Designing a nanobody against YedF

The target is the bacterial sulfurtransferase-like selenium metabolism protein YedF.

Target sequence: MKQNVFLVVSTDAMGKEEEIGKIVIKNFFETIKATKGIPHTIFFLNAGVKLTTVNKEMISILKEIESMGAEIYSCGTCLEYYNLESKLMVGHRGASTQVVEAFDEFKKVIWV

Starting nanobody, numbered sequentially along the chain: EVQLVESGGGLVQAGGSLRLSCVASGITLENNRNAWYRQPPGNERDWVATINDDDTAYADSVKGRFTVSRDNAKNTLYLQMNSLEPEDTATYYCWDHDNRIWGQGTLVTVSS

Co-folded model of the target and the binder:
Amino acid sequence: MKQNVFLVVSTDAMGKEEEIGKIVIKNFFETIKATKGIPHTIFFLNAGVKLTTVNKEMISILKEIESMGAEIYSCGTCLEYYNLESKLMVGHRGASTQVVEAFDEFKKVIWV
Amino acid sequence: EVQLVESGGGLVQAGGSLRLSCVASGITLENNRNAWYRQPPGNERDWVATINDDDTAYADSVKGRFTVSRDNAKNTLYLQMNSLEPEDTATYYCWDHDNRIWGQGTLVTVSS
């Protein structure tokens, strides 16, 4: 069941950009998949766009979450910065206006 | 006039292999994000594999057994399926994300 949640993912790690943070963010999404606690929308920005383009393990996890009904977006400006605009493996190109609009449209906007 | 046409499905014994083809006409697959999905009898359509440029991603259930590839000169998407199991029985569909076009499907039946 999709939750009334807009999830913003602002880096490719949780906490500091260290190896443990990369393990934690993977486990977080594995748990979302396993519990079927699917956010309505997941929006990747900053270094987080690497998770929808080049991180093969995360791409597989996120594709399955998308198949469960999550809407997945990656910030277009961020994709361009990393030269990844043609490399999306999951979801669609999005714009930061979606994040601002979400403040009014969702019960929860969660930033990780 | 735009079409994706799958072929190569059939009946195979467990442990066997099949190679599926998806020929595109009216569009060019090169530089597009392409995918294979499958729909088991009486179930929802599930993601199987995605290819974008040289990058590939796979669902956990097929990882290590299936390989997606593309021959740009033949405008054809392939799915090599090895070590087939009865749970792989499904109608297999190819998908072009950029043009939002599905193929008509090819049935794969894996008998024990």

Every structure and binding verdict here comes from a computed prediction of the interface, and none has been checked by experiment.

1. Does N52I+D53S+D55G improve or worsen binding to the target? Prediction: it worsens it. In the binder's CDR2, Asn52 hydrogen-bonds to the backbone of target Ser86 and Leu88, Asp53 forms a salt bridge with target Lys87, and both Asn52 and Asp55 rest against target Met89. The new side chains cannot make those polar bonds, which may be why the variant has no reliable modelled position on the target. The starting design remains the baseline, meaning the best design so far.

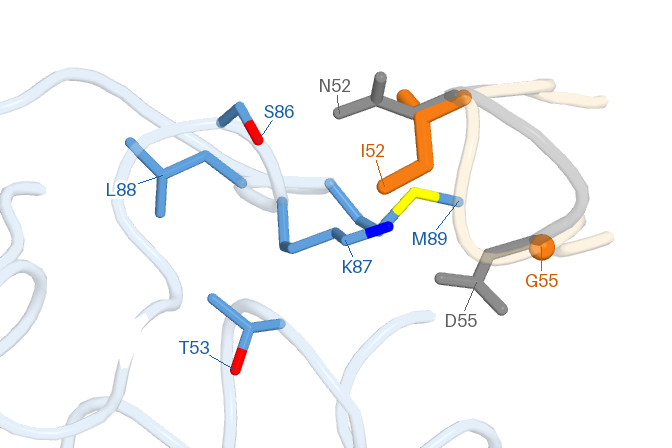
N52I and D55G near target Ser86, Lys87, Leu88 and Met89, with old side chains in gray, new ones in orange and target residues in blue. The close-ups each come from a single predicted structure, whose polar contacts are dashed; only those that persist from model to model count as bonds in the text.

2. Is binding enhanced by R33H+N52R+T56S+A57P? Prediction: no, diminished. Arg33, in the binder's CDR1, hydrogen-bonds to the backbone of target Leu88, Met89 and Gly91, while binder Thr56 and Ala57 only graze the surface. Replacing both Arg33 and Asn52 plausibly disturbs the hold on that backbone, and proline may strain CDR2. The variant's placement is too uncertain to separate these effects.

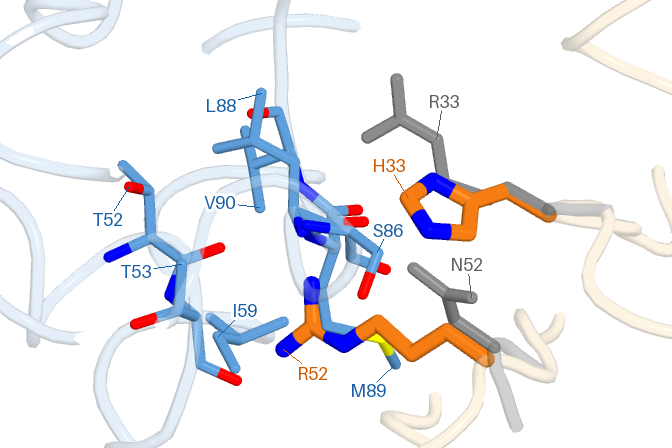
R33H and N52R beside target Ser86, Leu88, Met89 and Val90.

3. How does T50N+A57G+Y58D+A59N compare with the baseline? Prediction: it probably underperforms. Binder Thr50 lies against target Met89, Tyr58 makes a backbone hydrogen bond to target Ser60, and the two alanines make only faint contact. No dependable complex emerges for the variant. A more polar, more flexible CDR2 may be a poorer partner for the greasy methionine.

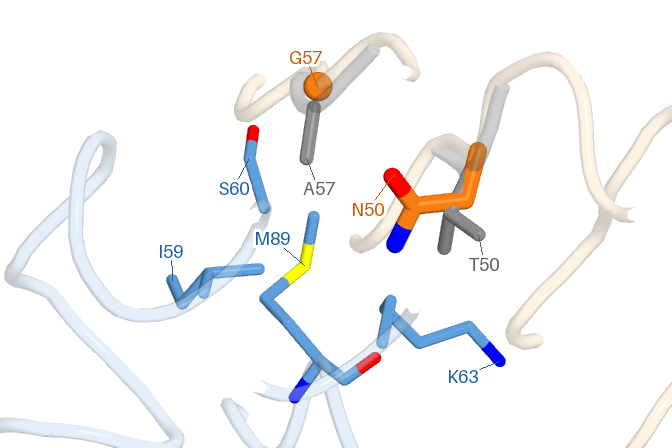
T50N and A57G with target Ile59, Ser60, Lys63 and Met89.

4. What is the effect of D53E+A57T+Y58M on binding? Prediction: negative. Glutamate keeps the charge that binder Asp53 offers target Lys87 but carries it farther out. Binder Tyr58 bonds to target Ser60 through its backbone, which methionine could also do in principle. Without a trustworthy model of the new contacts, the cause stays open.

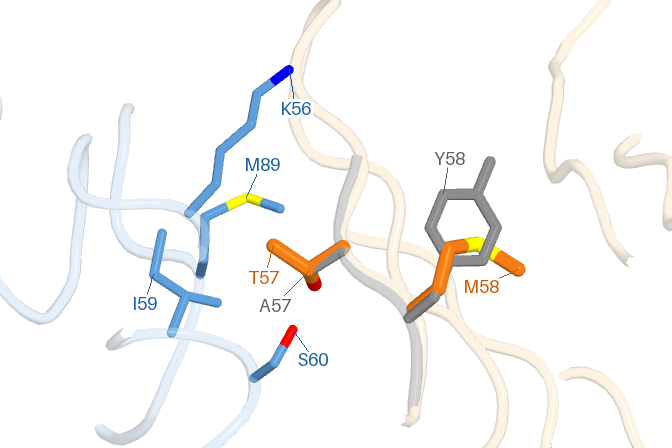
A57T and Y58M near target Lys56, Ile59, Ser60 and Met89.

5. Would you expect N52V to destabilise the binder–target complex? Prediction: yes, the complex is likely destabilised. Valine cannot reproduce the hydrogen bonds from binder Asn52 to the backbone of target Ser86 and Leu88, and the variant is not placed with confidence. In this setting, the short, branched side chain seems to offer too little in exchange.

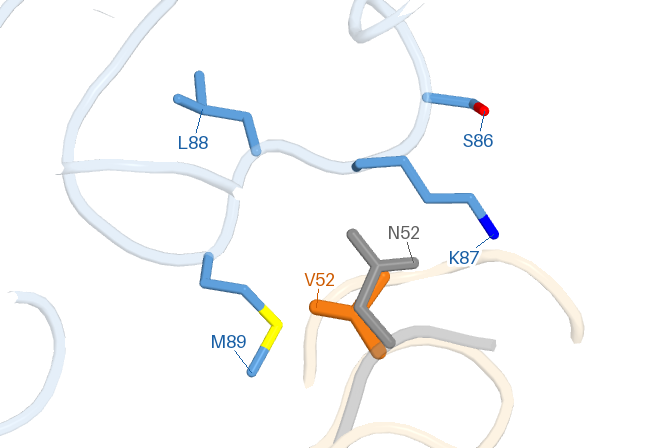
N52V alongside target Ser86, Lys87, Leu88 and Met89.

6. Does A57V improve or worsen binding? Prediction: it improves it. Binder Ala57, in CDR2, only brushes target Ile59, Ser60 and Met89, whereas valine packs against target Lys56, Ile59 and Met89. Its added methyl groups probably fill spare room among the two hydrophobic side chains and the lysine's hydrocarbon stem. A57V is carried forward into the baseline.

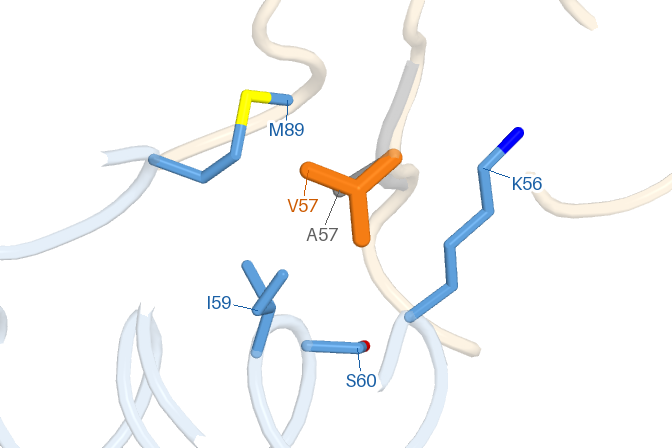
A57V with target Lys56, Ile59, Ser60 and Met89.

7. Is binding enhanced by T50L+D55W+T56Y? Prediction: no, greatly diminished. All three binder positions lie near target Met89, with Asp55 packed against it and the threonines touching lightly. Each replacement is bulkier, and no convincing bound arrangement results. Crowding around the methionine is one possible cause, and loss of the aspartate's charge beside a lysine-rich surface is another.

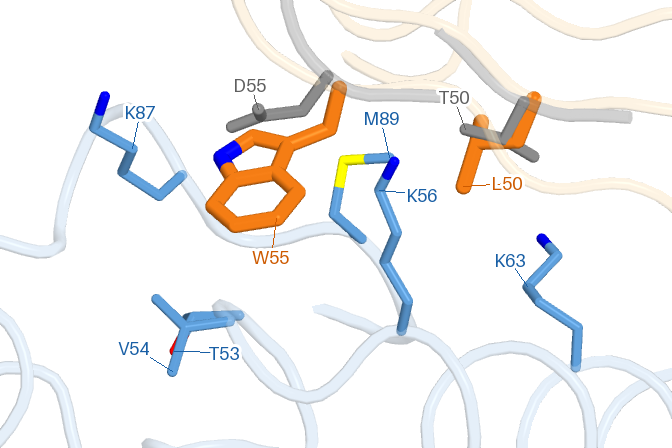
D55W and T50L near target Lys56, Lys63, Lys87 and Met89.

8. How does R100K fare against the baseline? Prediction: it probably matches it. Arg100, in the binder's CDR3, makes only glancing contact with target His92, and lysine does the same. Exchanging one long, positive side chain for another appears to matter little at so loose a contact. The baseline keeps Arg100.

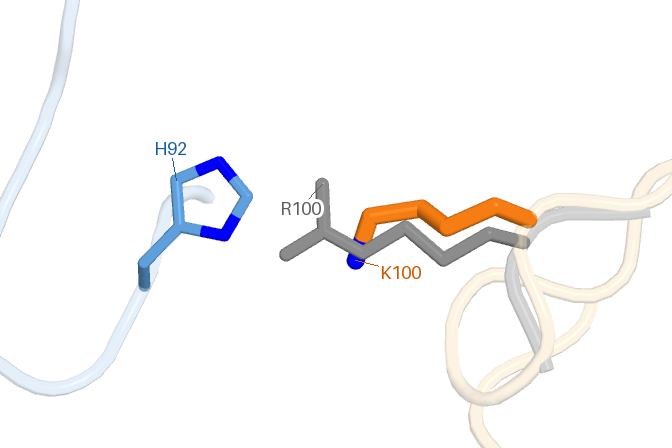
R100K beside target His92.

9. What is the effect of D53E+T56K+Y58K on binding? Prediction: strongly negative. The variant lengthens the binder acid paired with target Lys87 and adds two lysines to CDR2, one replacing a threonine that skims target Lys56. Repulsion between like charges is a reasonable guess, although the variant's own contacts cannot be established.

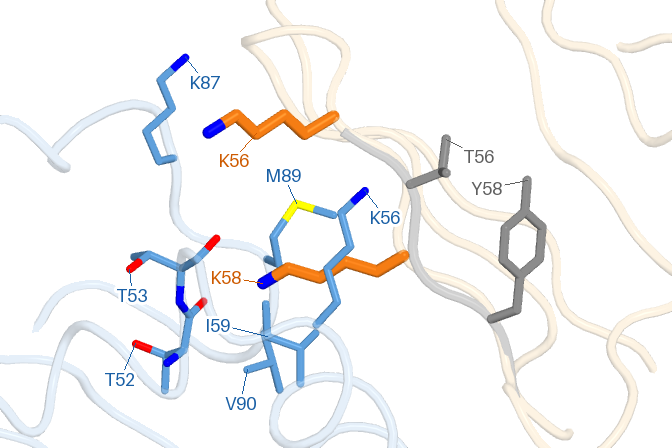
Y58K and T56K with target Lys56, Ile59, Lys87 and Met89.

10. Would you expect H97L to destabilise the complex? Prediction: yes, and severely. His97, in the binder's CDR3, scarcely reaches target Gly91 and His92, yet with leucine the nanobody has no well-defined place on the target. Such light contacts do not explain so large a loss. The position may need a side chain capable of hydrogen bonding.

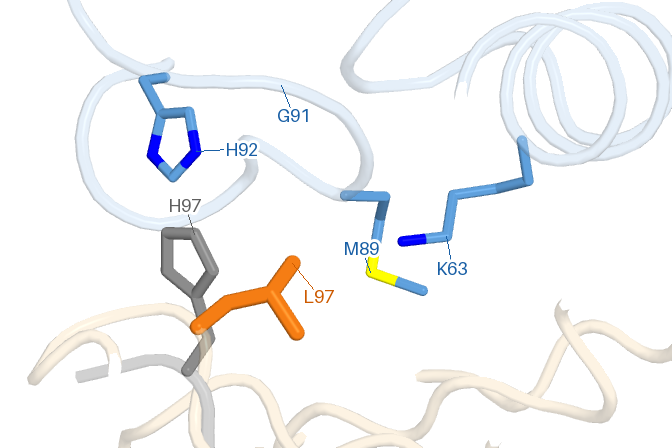
H97L near target Lys63, Met89, Gly91 and His92.

11. Does R33D+D53E+R100N improve or worsen binding? Prediction: it worsens it greatly. In the baseline, binder Arg33 hydrogen-bonds to the backbone of target Leu88 and Gly91. Aspartate cannot donate such bonds, and its charge may sit badly near backbone carbonyls. The binder's partners for target Lys87 and His92 change too, and the resulting model is too uncertain to apportion blame.

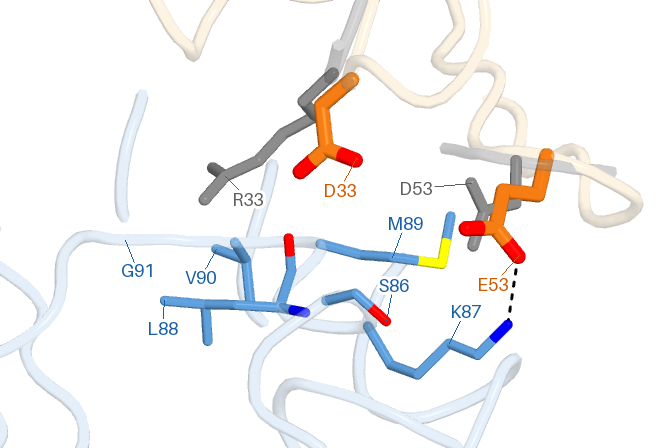
R33D and D53E along the target stretch from Ser86 to Gly91.

12. Is binding enhanced by N52D? Prediction: no, sharply diminished. Aspartate has nearly the shape of binder Asn52 but exchanges a hydrogen-bond donor for a negative charge. That charge would probably face backbone oxygens of target Ser86 and Leu88, which could explain why no credible complex is modelled. Similar shape does not make a mutation conservative.

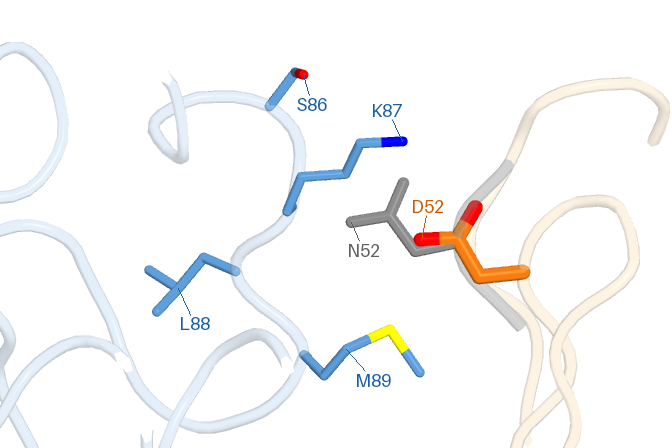
N52D beside target Ser86, Lys87, Leu88 and Met89.

13. How does R33A+N52L+H97N compare with the baseline? Prediction: it probably outperforms it by a wide margin. Binder positions 33 and 52 give up their hydrogen bonds to the target backbone: Ala33 just brushes target Leu88, while Leu52 packs against target Lys87 and Met89. Binder Asn97 now bonds to the backbone of target Gly91, rests against target His92 and bonds to it through its own backbone. Elsewhere, binder Asp55 gains packing and a salt bridge with target Lys56, and framework Arg45 gains a backbone hydrogen bond to target Ser67. Removing the long arginine may let the nanobody settle differently, but no single mutation can take the credit. All three join the baseline.

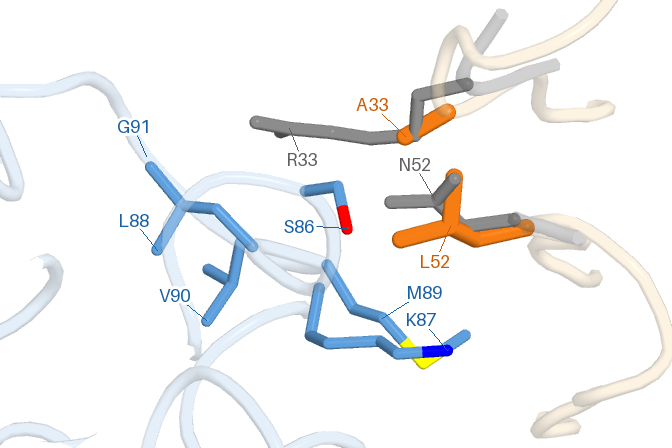
N52L and R33A along the target stretch from Ser86 to Gly91.

14. What is the effect of R100F on binding? Prediction: strongly negative. In the new baseline, binder Arg100 both packs against target His92 and hydrogen-bonds to it. Phenylalanine keeps the packing but loses the bond, suggesting that the polar interaction, or the charge that comes with it, now matters.

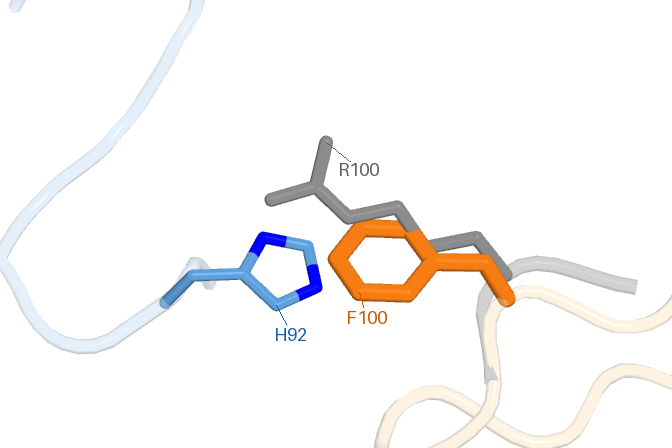
R100F next to target His92.

15. Would you expect I51V+D55E+N97F+R100Y to destabilise the complex? Prediction: yes, very substantially. Aromatic rings replace binder Asn97 and Arg100, which supply the hydrogen bonds around target Gly91 and His92. The acid paired with target Lys56 also grows longer, while binder Ile51 has only marginal contact with target Met89 to lose. Disruption of CDR3 is a likely contributor, though the variant cannot be positioned reliably.

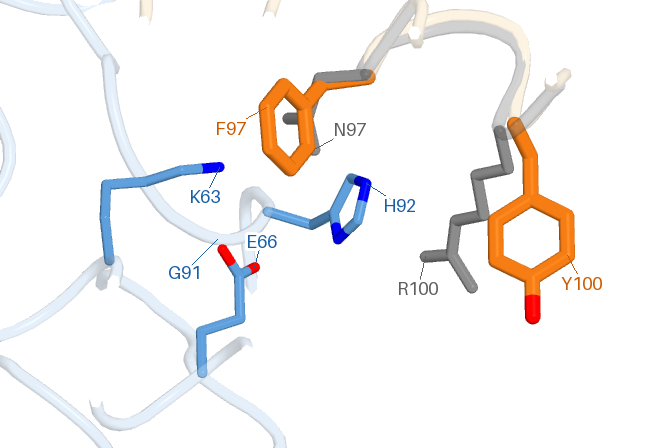
R100Y and N97F near target Lys63, Glu66, Gly91 and His92.

16. Does T50S+L52M+N97Q+R100F improve or worsen binding? Prediction: it worsens it greatly. R100F is already costly alone and may be explanation enough. Glutamine might also overshoot the bond from binder Asn97 to target Gly91, and methionine might fit target Lys87 and Met89 less well than Leu52 does. The modelled complex is too doubtful to confirm either idea.

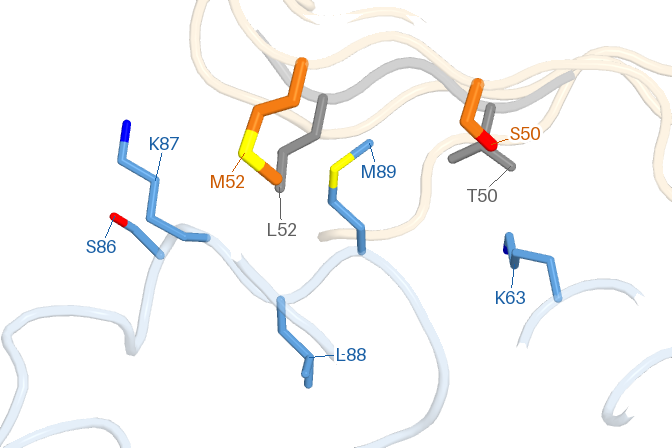
L52M and T50S with target Lys63, Lys87, Leu88 and Met89.

17. Is binding enhanced by T56F+Y58T+N97L? Prediction: no, heavily diminished. Leucine cannot make the side-chain hydrogen bond from binder Asn97 to target Gly91, and the result echoes H97L. The CDR2 mutations, at positions touching target Lys56 and Ser60, may contribute as well, since no clear binding geometry is available to rule them out.

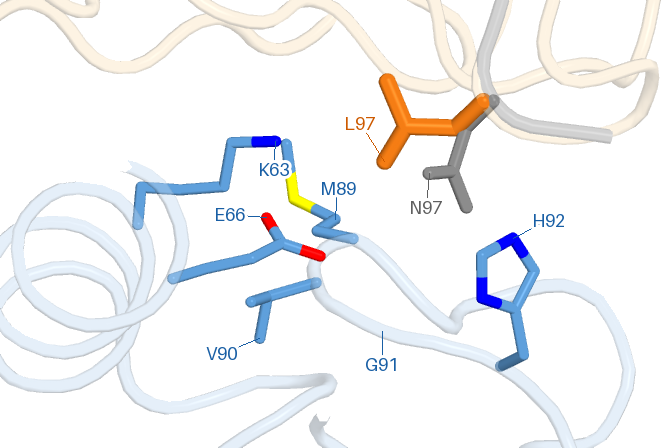
N97L near target Lys63, Glu66, Gly91 and His92.

18. How does E30K+N32D+N34M+D54E fare against the baseline? Prediction: it probably outperforms it. None of these binder positions, three in CDR1 and one in CDR2, keeps a consistent contact with the target before or after mutation. The contacts therefore do not explain the gain, though an indirect effect on loop shape is possible. All four mutations are carried forward.

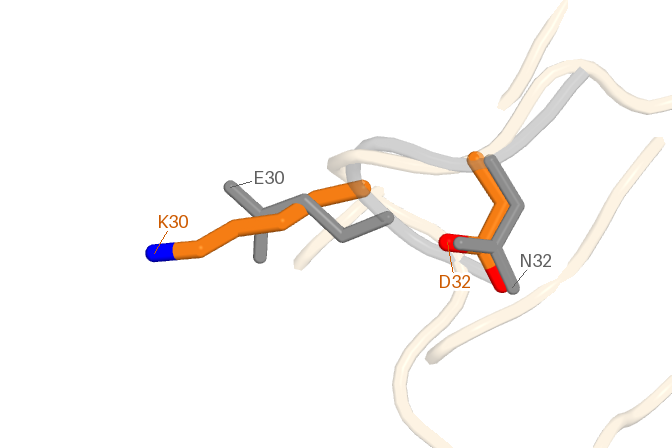
E30K and N32D, with no target residue close enough to be drawn.

19. What is the effect of L29I+N31G+A33H on binding? Prediction: strongly negative. Binder positions 29 and 31 remain without lasting target contact. His33 packs against target Met89 and bonds to its backbone, and binder Val57 also gains packing there. However, binder Arg45 and Trp47 lose their backbone hydrogen bonds to target Ser67, and Asn97 loses its bond to target Gly91. The larger residue at 33 may win a local contact by shifting the rest of the interface, although the other two mutations could play a part. The baseline stands.

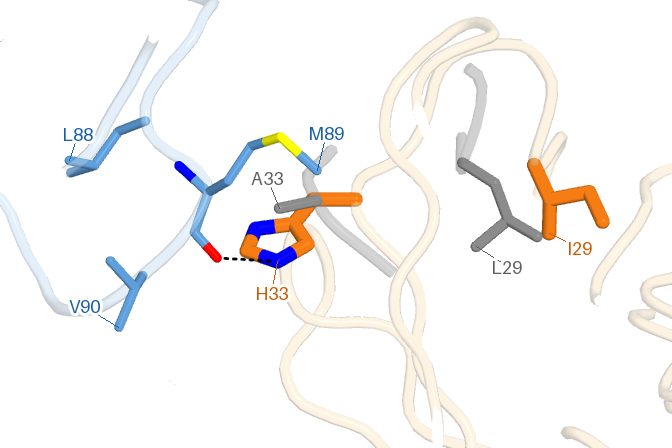
A33H and L29I with target Leu88, Met89 and Val90.

The best design overall is variant 18, which carries E30K+N32D+R33A+N34M+N52L+D54E+A57V+H97N. It is predicted to bind far better than the starting nanobody, and its interface is modelled with confidence.

Final sequence: EVQLVESGGGLVQAGGSLRLSCVASGITLKNDAMAWYRQPPGNERDWVATILDEDTVYADSVKGRFTVSRDNAKNTLYLQMNSLEPEDTATYYCWDNDNRIWGQGTLVTVSS

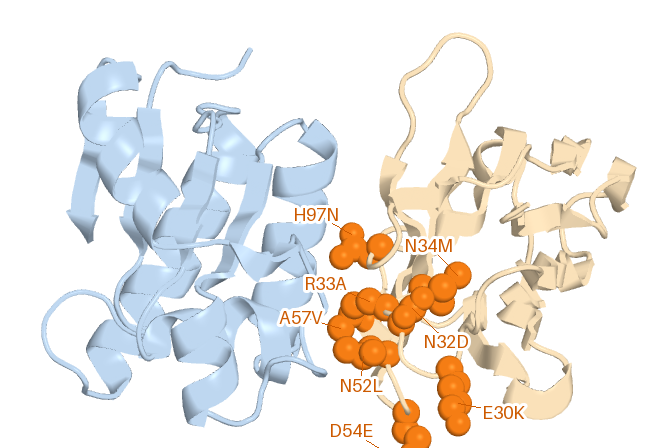
The whole final complex, with the target in pale blue, the binder in pale orange and side chains that differ from the start as orange spheres.

Against YedF, the predictions favor a CDR2 that combines moderately sized hydrophobic side chains with short acids. Binder Leu52 covers target Lys87 and Met89, and Val57 fits against target Lys56 and Ile59. Binder Asp53 and Asp55 form salt bridges with target Lys87 and Lys56, respectively. Val57 is the only gain shown in isolation, while Leu52 is supported only in company with a small Ala33 and Asn97.

In CDR3, the predictions favor polar side chains: Asn97 bonding to target Gly91 and His92, and Arg100 bonding to that same histidine. The binder's framework extends the interface, with Tyr37 hydrogen-bonded to target Lys63 and Trp47 lying against target Ser60, Lys63 and Glu64. Backbone bonds link binder Arg45 and Trp47 to target Ser67, and binder Tyr58 to target Ser60.

The clearest binder changes to avoid, each predicted to hurt on its own, are valine or aspartate at 52, leucine at 97 and phenylalanine at 100. Combined mutations also argue, less directly, against histidine or aspartate at 33, glutamate at 53, aromatic bulk at 55 and 56, and lysines at 56 and 58. Overall, the predictions favor side chains that let CDR2, CDR3 and the framework engage together, even at the cost of some individual hydrogen bonds.